Mutations in a minibinder against a DUF86 domain-containing protein

The target is a DUF86 domain-containing protein from Pseudonocardiaceae, or possibly one domain of it.

Target sequence: MKRATPERLRDILEAANTAAQIRPSSRHEFDADLKAQLALTRLVEIIGEAANHVAPTVQQANSDVPWRAIIGMRHRITHGYFEMDLNALWQVLTVDLPEVLPRIEQILAEISAASAGHRADGRCAQEE

Starting binder sequence: MLEYLKEEMKKMSESDRQVFAALVLQIEPEGKISEEDEDELNRIALKIMKGGLDKETLNKNIDRFFEILERNQ

The two are predicted to dock like this:
């Protein structure tokens, strides 16, 4: 069963939170931690894939979010199964994602509020 | 082989399991995996990487993860 846009936004937020929990606090520690590098790269890929499945209408209504950049982050980081651009990964984790996440949270809240109002207590059914 | 890897994944430390889940997903075949199966694999991987699952829940998610991988072999 395909997951709807709110679930996709939730996946983005959960993956980003997990990434923040796993990421070493300093660039020096990050450079020395292959396990963290691999897990963080996968989390960025999960974020991009979830963003790719956000409904086009939601993306268009929220064009202040750089959807194409989010969807394509993995291409900045990976150049094959065994090549990671650690500068790009660090930039995405410490700058790019933190800058966009508050807007993702807001979009999820707006969609959830609209869905609740639309379906609550059958009010839309009363008008039909 | 997948049965062996599944049982080993259940025994791993939480930090090793995070890396293992990431690596297994990178080895997917060039052949088509359904969008639904890929999405479910990613969701399960995220749960495992987040950590904090009790043993029963963790094992159920690992079982499901490998069930999907096996049918897409």
């Amino acid at each position: 069963m395909k997951r709807a846009t709110p679930e996709r936004l939730r996946d983005i937020l959960e993956a980003a939170n997990t990434a923040a929990q796993i990421r070493p606090s300093s660039r020096h520690e990050f450079d020395a931690d292959l396990k963290a590098q691999l897990a963080l790269t996968r989390l960025v890929e999960i974020i991009g894939e979830a963003a790719n499945h956000v409904a086009p209408t939601v993306q268009q209504a929220n064009s202040d979010v750089p959807w194409r950049a989010i969807i394509g982050m993995r291409h900045r980081i990976t150049h094959g199964y065994f090549e990671m651009d650690l500068n790009a990964l660090w930039q995405v984790l410490t700058v790019d994602l933190p800058e966009v996440l508050p807007r993702i949270e807001q979009i999820l809240a707006e969609i959830s509020a609209a869905s609740a109002g639309h379906r609550a207590d059958g009010r839309c059914a009363q008008e039909e | 082989m997948l049965e062996y890897l599944k049982e080993e994944m259940k025994k791993m430390s939480e930090s090793d399991r995070q890396v293992f889940a990431a690596l297994v997903l990178q080895i997917e075949p060039e052949g088509k995996i359904s969008e639904e199966d890929e999405d479910e694999l990613n969701r399960i991987a995220l749960k495992i990487m987040k950590g904090g699952l009790d043993k029963e829940t963790l094992n159920k998610n690992i079982d499901r993860f490998f069930e999907i991988l096996e049918r897409n072999q």

All structures and outcomes here are computed predictions of the interface, not laboratory measurements.

The first candidate carries L23H, E36A, R43E and L46A. In the starting binder, these residues respectively rest on target L38, graze target M1, press against the like-charged target R3, and cover target E14 and A15. Predicted binding is weaker, so the start remains the parent sequence. No reliable binding mode emerges; losing two leucine contacts may contribute.

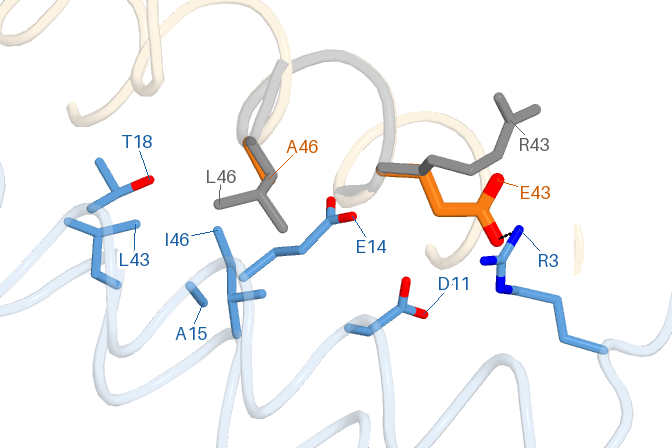
L46A and R43E near target R3, D11, E14 and A15, with old side chains gray, new ones orange and target residues blue. These views use one predicted model apiece and draw its polar contacts as dashes; some don't hold up in repeat predictions, and the text doesn't count them.

E30P changes a binder loop residue with no lasting target contact. Predicted binding is essentially unchanged, and the mutation is not kept. The proline variant cannot be placed reliably on the target.

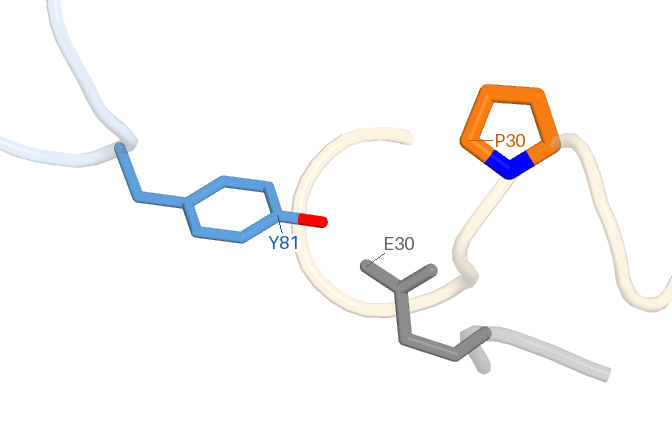
E30P overlaid on the parent's pose, near target Y81.

E35Q alters a helix 3 glutamate that hydrogen-bonds to target H53. It is predicted to be damaging and is dropped. The resulting complex is uncertain, but since glutamine keeps roughly the same shape, the negative charge probably matters.

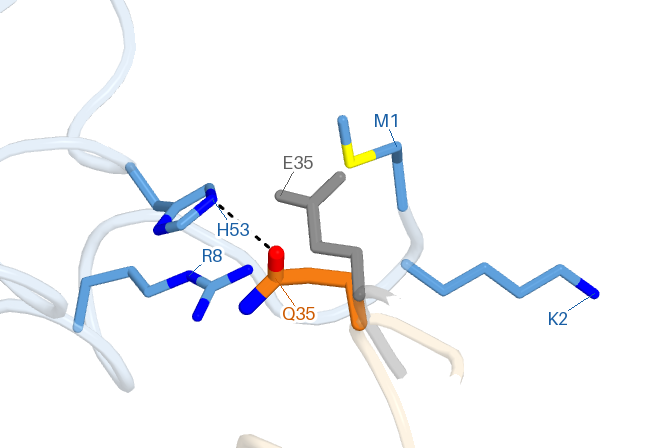
E35Q with target M1, K2, R8 and H53.

S15Y, L25F, Q26Y and E28Q all fall in helix 2. Binder S15 has no steady partner, L25 lies against target R42, and Q26 and E28 skim target Y81. The set is predicted to be tolerated but is not adopted. Y15 hydrogen-bonds to target D33 and meets target K35, F25 stays on target R42, Y26 grazes target T41 and E45, and Q28 sits free.

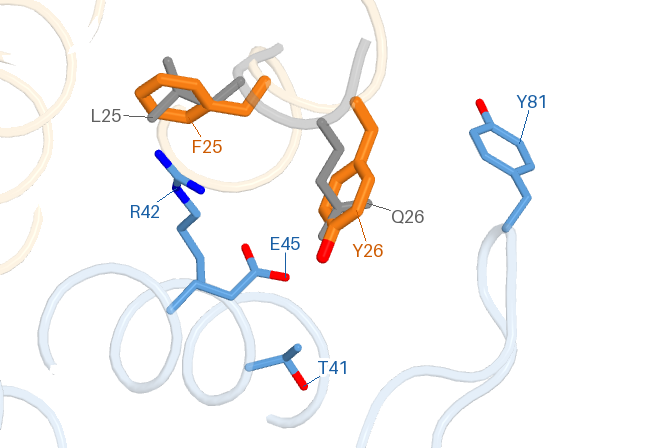
Q26Y and L25F with target T41, R42, E45 and Y81.

Q26K alone replaces the glutamine that skims target Y81. Predicted binding is about the same, and the parent sequence stays. K26 forms a salt bridge with target E45, whose benefit may be offset by the cost of stripping water from both charges.

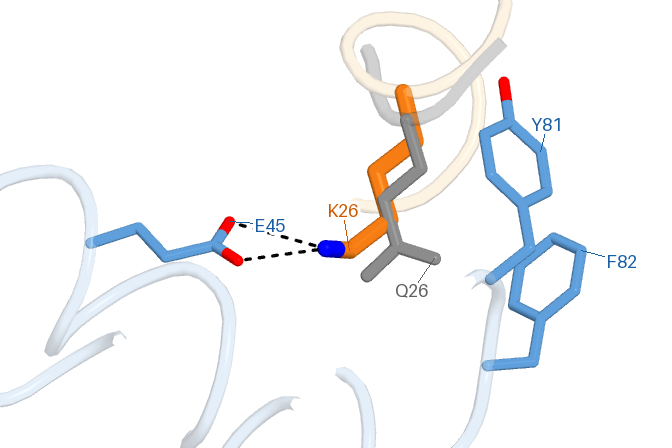
Q26K with target E45, Y81 and F82.

The next candidate combines E36D, E38R, L46I and K50R in helix 3. Binder E36 grazes target M1, E38 lies near the like-charged target E49, L46 covers target E14 and A15, and K50 just reaches target T18 and Q21. It is predicted to bind better and becomes the parent sequence. R38 forms a salt bridge with target E49, despite nearing target R42, and binder N42 gains a hydrogen bond to the same glutamate. Binder I46 adds contact with target I46, R50 hydrogen-bonds to target T18 and the backbone of target E14, and D36 brushes target M1 and K2. Charge matching and closer packing may both help, but no mutation is isolated.

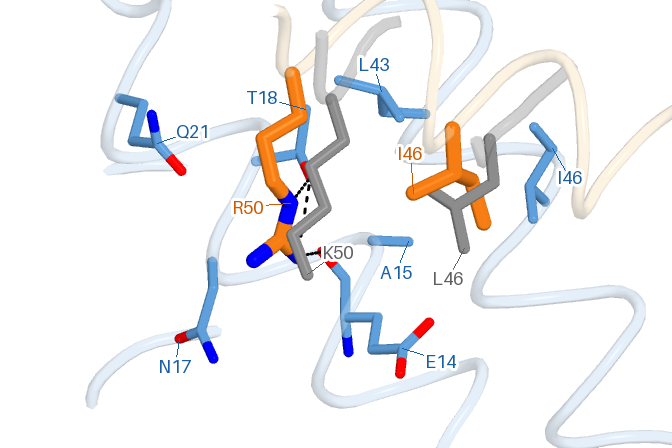
L46I and K50R with target E14, A15, T18, Q21 and I46.

I33M affects a loop residue without a steady target partner. Predicted binding is unchanged, and it is set aside. The methionine does not engage the target either.

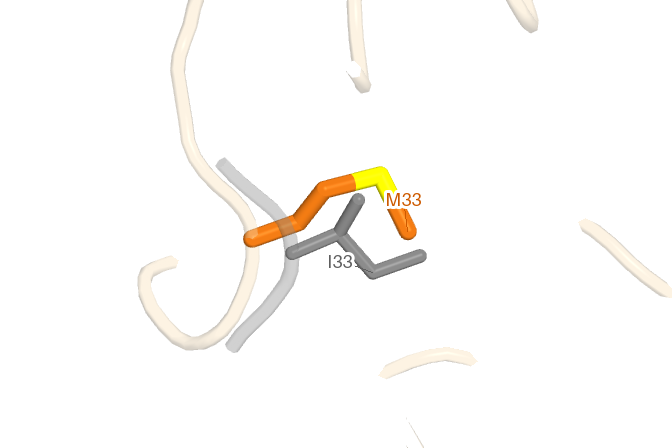
I33M, with no target residue close enough to draw.

Q26L replaces a glutamine that now rests on target F82. Predicted binding is reduced, so glutamine stays. No dependable pose results. Since lysine and tyrosine were tolerated in the earlier parent, this position may prefer a polar tip.

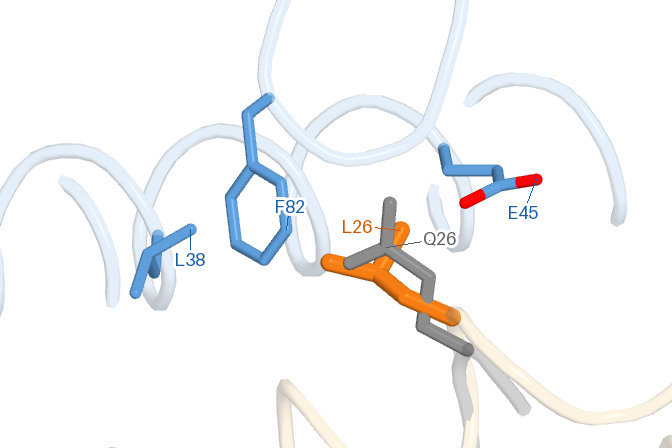
Q26L with target L38, E45 and F82.

A21I enlarges a helix 2 residue that makes no consistent target contact. It is predicted to be advantageous and is carried forward. I21 also stays off the target, but binder R43 and R50 gain salt bridges to target D11 and E14, and binder M49 reaches target A39. Binder L23 leaves target L38, and R50 loses its bond to the target E14 backbone. Isoleucine may adjust how the binder's helices pack together.

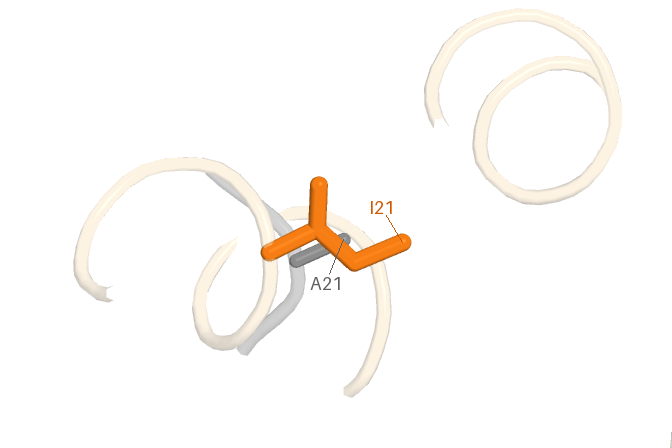
A21I, with no target residue close enough to draw.

D36E, R38Q and A45E come together in helix 3. Binder D36 brushes target M1 and R3, R38 pairs with target E49 near target R42, and A45 grazes target I46. The candidate is predicted to bind worse and is discarded. E36 settles onto target M1 and R3, and E45 forms a salt bridge with target R42. However, the bridges from binder positions 38 and 43 to target E49 and D11 disappear, which may outweigh the gains.

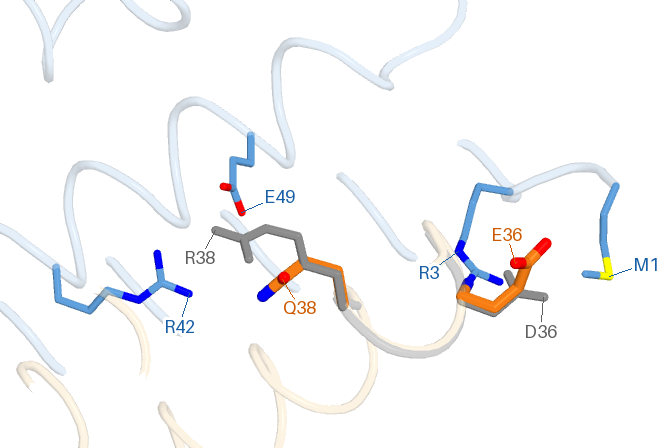
D36E and R38Q with target M1, R3, R42 and E49.

P29G removes a proline at the end of helix 2 with no stable target contact. Predicted binding is stronger, and the mutation joins the parent sequence. G29 has no partner either, and binder R38 loses both its bridge to target E49 and its proximity to target R42. The contacts do not clearly explain the gain; a more flexible turn is one possibility.

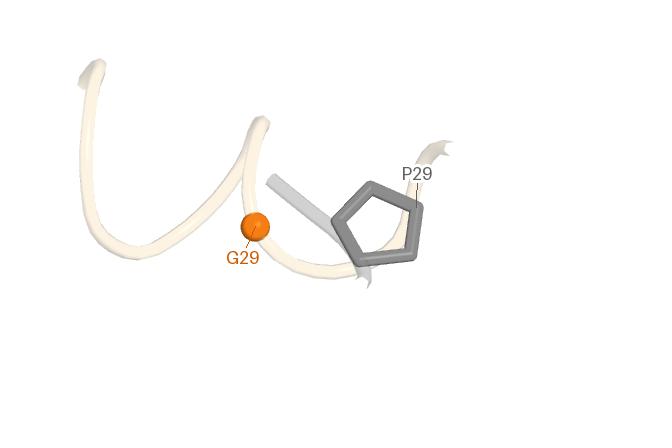
P29G, with no target residue close enough to draw.

R43A trims a helix 3 arginine that pairs with target D11 but lies near the positive target R8. It is predicted to be tolerated and is not retained. A43 only brushes target R3 and D11, and binder M49 leaves target R42. The lost attraction and relieved repulsion may roughly cancel.

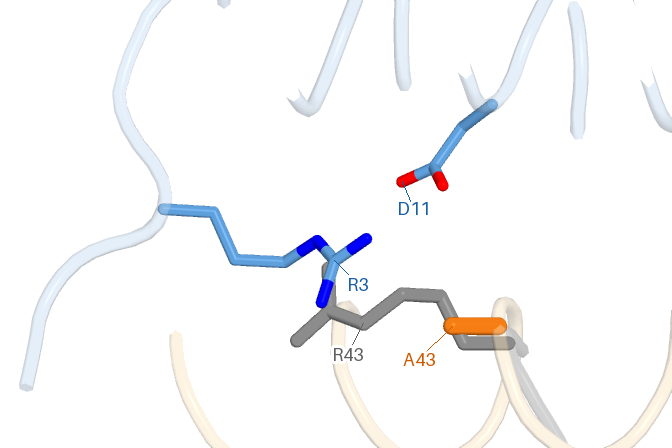
R43A with target R3 and D11.

L23W, N42H and M49W span both contacting helices. Binder L23 touches target F82, N42 meets target I46 and hydrogen-bonds to target E49, and M49 nestles among target A39, R42 and L43. Predicted binding is far weaker, and the parent sequence stands. No reliable complex emerges. The rings may be too bulky, though their effects cannot be separated.

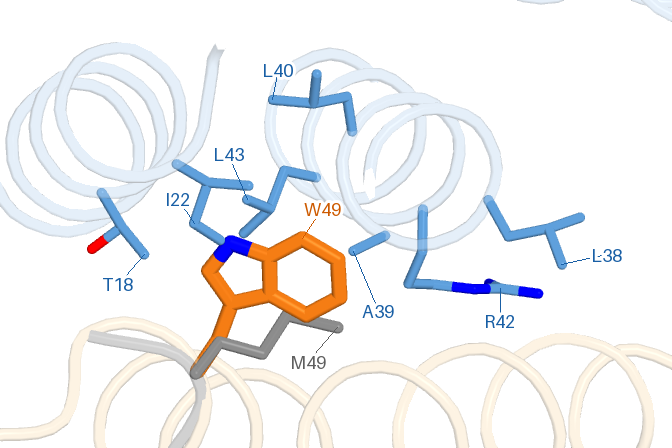
M49W overlaid on the parent's pose, near target A39, R42 and L43.

Another candidate carries D16S, D39E, I46L and R50I. Binder D16, D39 and R50 form salt bridges with target K35, R8 and E14, respectively, while binder I46 covers target E14, A15 and I46. Predicted binding is reduced, and none is kept. E39 preserves its bridge and L46 its packing, but S16 disengages, I50 merely leans on target E14, and binder R43 leaves target D11. The lost charge pairs are a plausible cause.

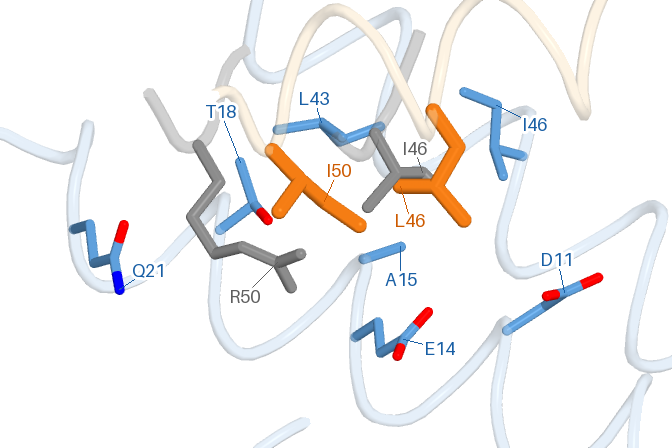
I46L and R50I with target D11, E14, A15, T18 and I46.

V19A, I44L and L53D follow. Binder V19, in helix 2, lies against target K35, while I44 in helix 3 and L53 in a loop lack steady target contacts. Predicted binding is greatly improved, and all three enter the parent sequence. A19 still meets target K35, and L44 and D53 stay off the target. Binder S15 gains a hydrogen bond to target K35, and binder A22 and L23 settle onto target L38. The smaller alanine may let helix 2 approach more closely, although the other mutations could act through the fold.

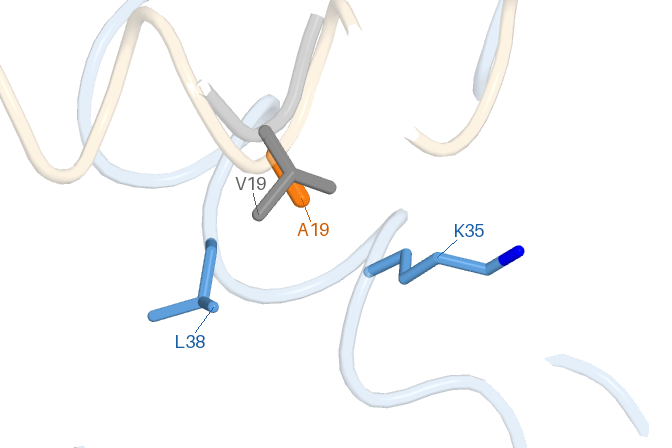
V19A with target K35 and L38.

M49I, D54S and N61K change the methionine among target A39, R42 and L43, plus loop and helix 4 residues outside the interface. Predicted binding is about the same, so the parent sequence is retained. I49 meets target T18, I22 and L43, suggesting that another moderate hydrophobic residue can serve. Binder K47 gains a bridge to target E14, while binder S15 and Q18 release target K35 and I22.

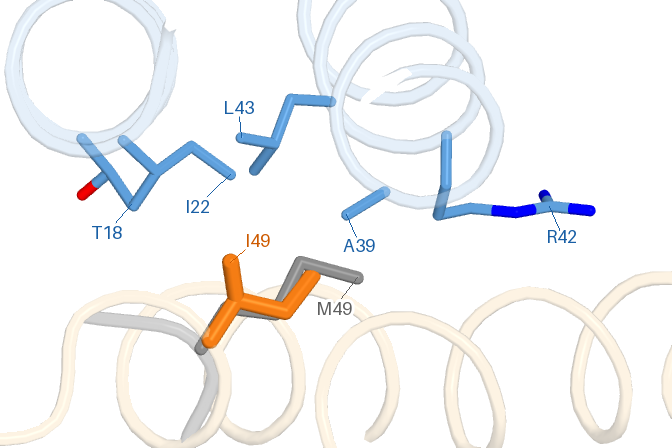
M49I with target T18, I22, A39, R42 and L43.

D16M, A22S and L25F alter helix 2, where D16 pairs with target K35, A22 sits against target L38 and R42, and L25 touches target R42. The candidate is predicted to bind much worse and is dropped. M16 touches target K35 without a salt bridge, S22 adds a hydrogen bond to the target L38 backbone, and F25 stays on target R42. L25F was tolerated in an earlier combination, so the lost charge or the polar serine in a tight space seems more likely responsible.

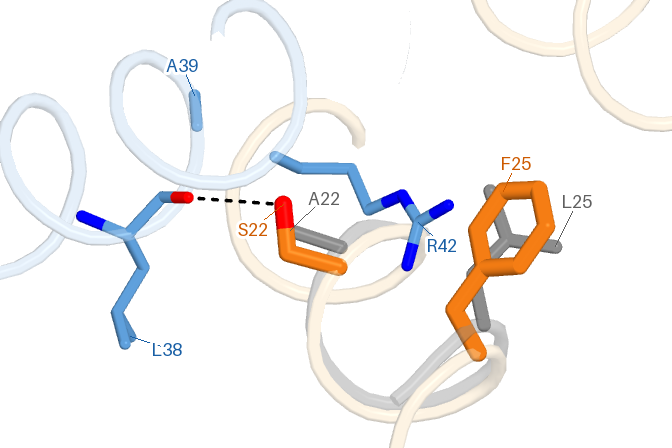
A22S and L25F with target L38, A39 and R42.

A19E, E30Y, I46T and R50Y are tried together. Binder A19 adjoins target K35, E30 grazes target Y81, I46 covers target E14, A15 and I46, and R50 engages target E14, T18 and Q21. The set is predicted to be severely damaging and is rejected. Its pose is uncertain, but crowding at binder position 19, polarity at 46 and lost charge at 50 could each contribute.

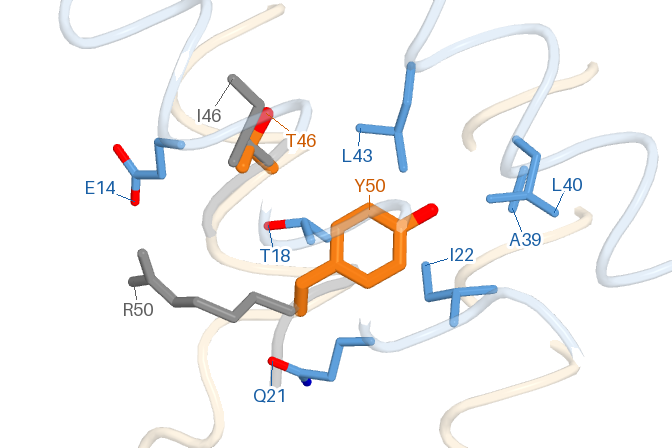
I46T and R50Y overlaid on the parent's pose, near target E14, T18 and Q21.

E70M changes a helix 4 residue outside the interface. Predicted binding is unchanged, and it is not kept. M70 likewise finds no target partner.

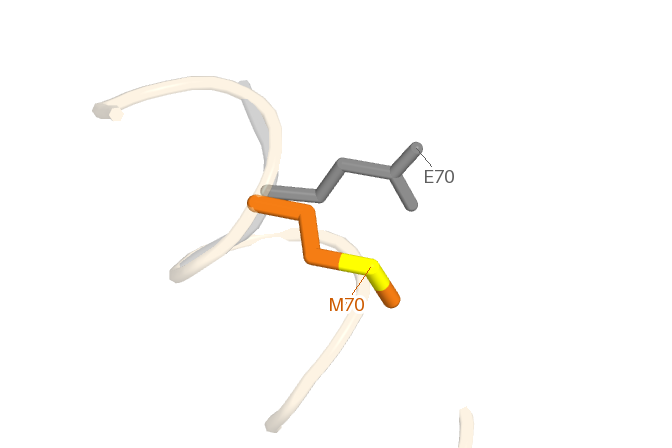
E70M, with no target residue close enough to draw.

The best design overall carries V19A, A21I, P29G, E36D, E38R, I44L, L46I, K50R and L53D. It is predicted to bind far better than the start, with a confidently modelled interface.

Final binder sequence: MLEYLKEEMKKMSESDRQAFIALVLQIEGEGKISEDDRDELNRLAIKIMRGGDDKETLNKNIDRFFEILERNQ

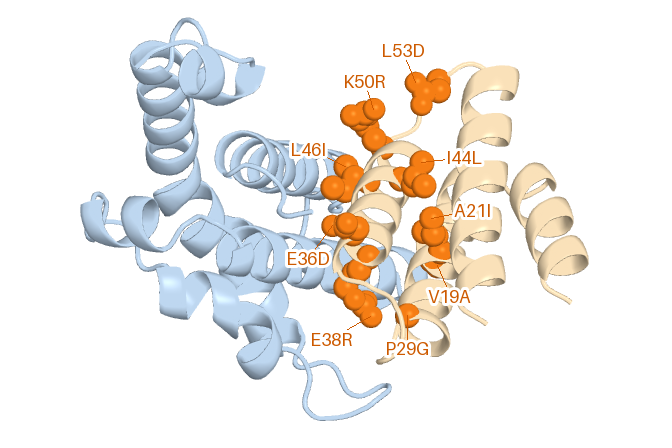
The final complex, with the target pale blue, the binder pale orange and side chains that differ from the start as orange spheres.

The predictions favor compact nonpolar contacts from binder helices 2 and 3, bordered by matching charges. Helix 2 does best with alanines at 19 and 22 against target K35, L38 and R42, leucine at 23 against target L38 and F82, and a polar tip at 26. Helix 3 favors moderate hydrophobic residues at 46, over target E14, A15 and I46, and at 49, beside target L43. Around these, the favored pairings are binder D16 with target K35, binder E35 with target H53, binder D39 with target R8, binder N42 with target E49, and binder R50 with target E14 and T18. Binder I21 and G29 appear to help indirectly, while R43 is dispensable.

The predictions disfavor glutamine at binder position 35 and leucine at 26. Less certainly, because the evidence comes from combined mutations, they also disfavor bulky rings at 23, 42 and 49, polar replacements at 19, 22 and 46, and removal of the charges at 16 and 50.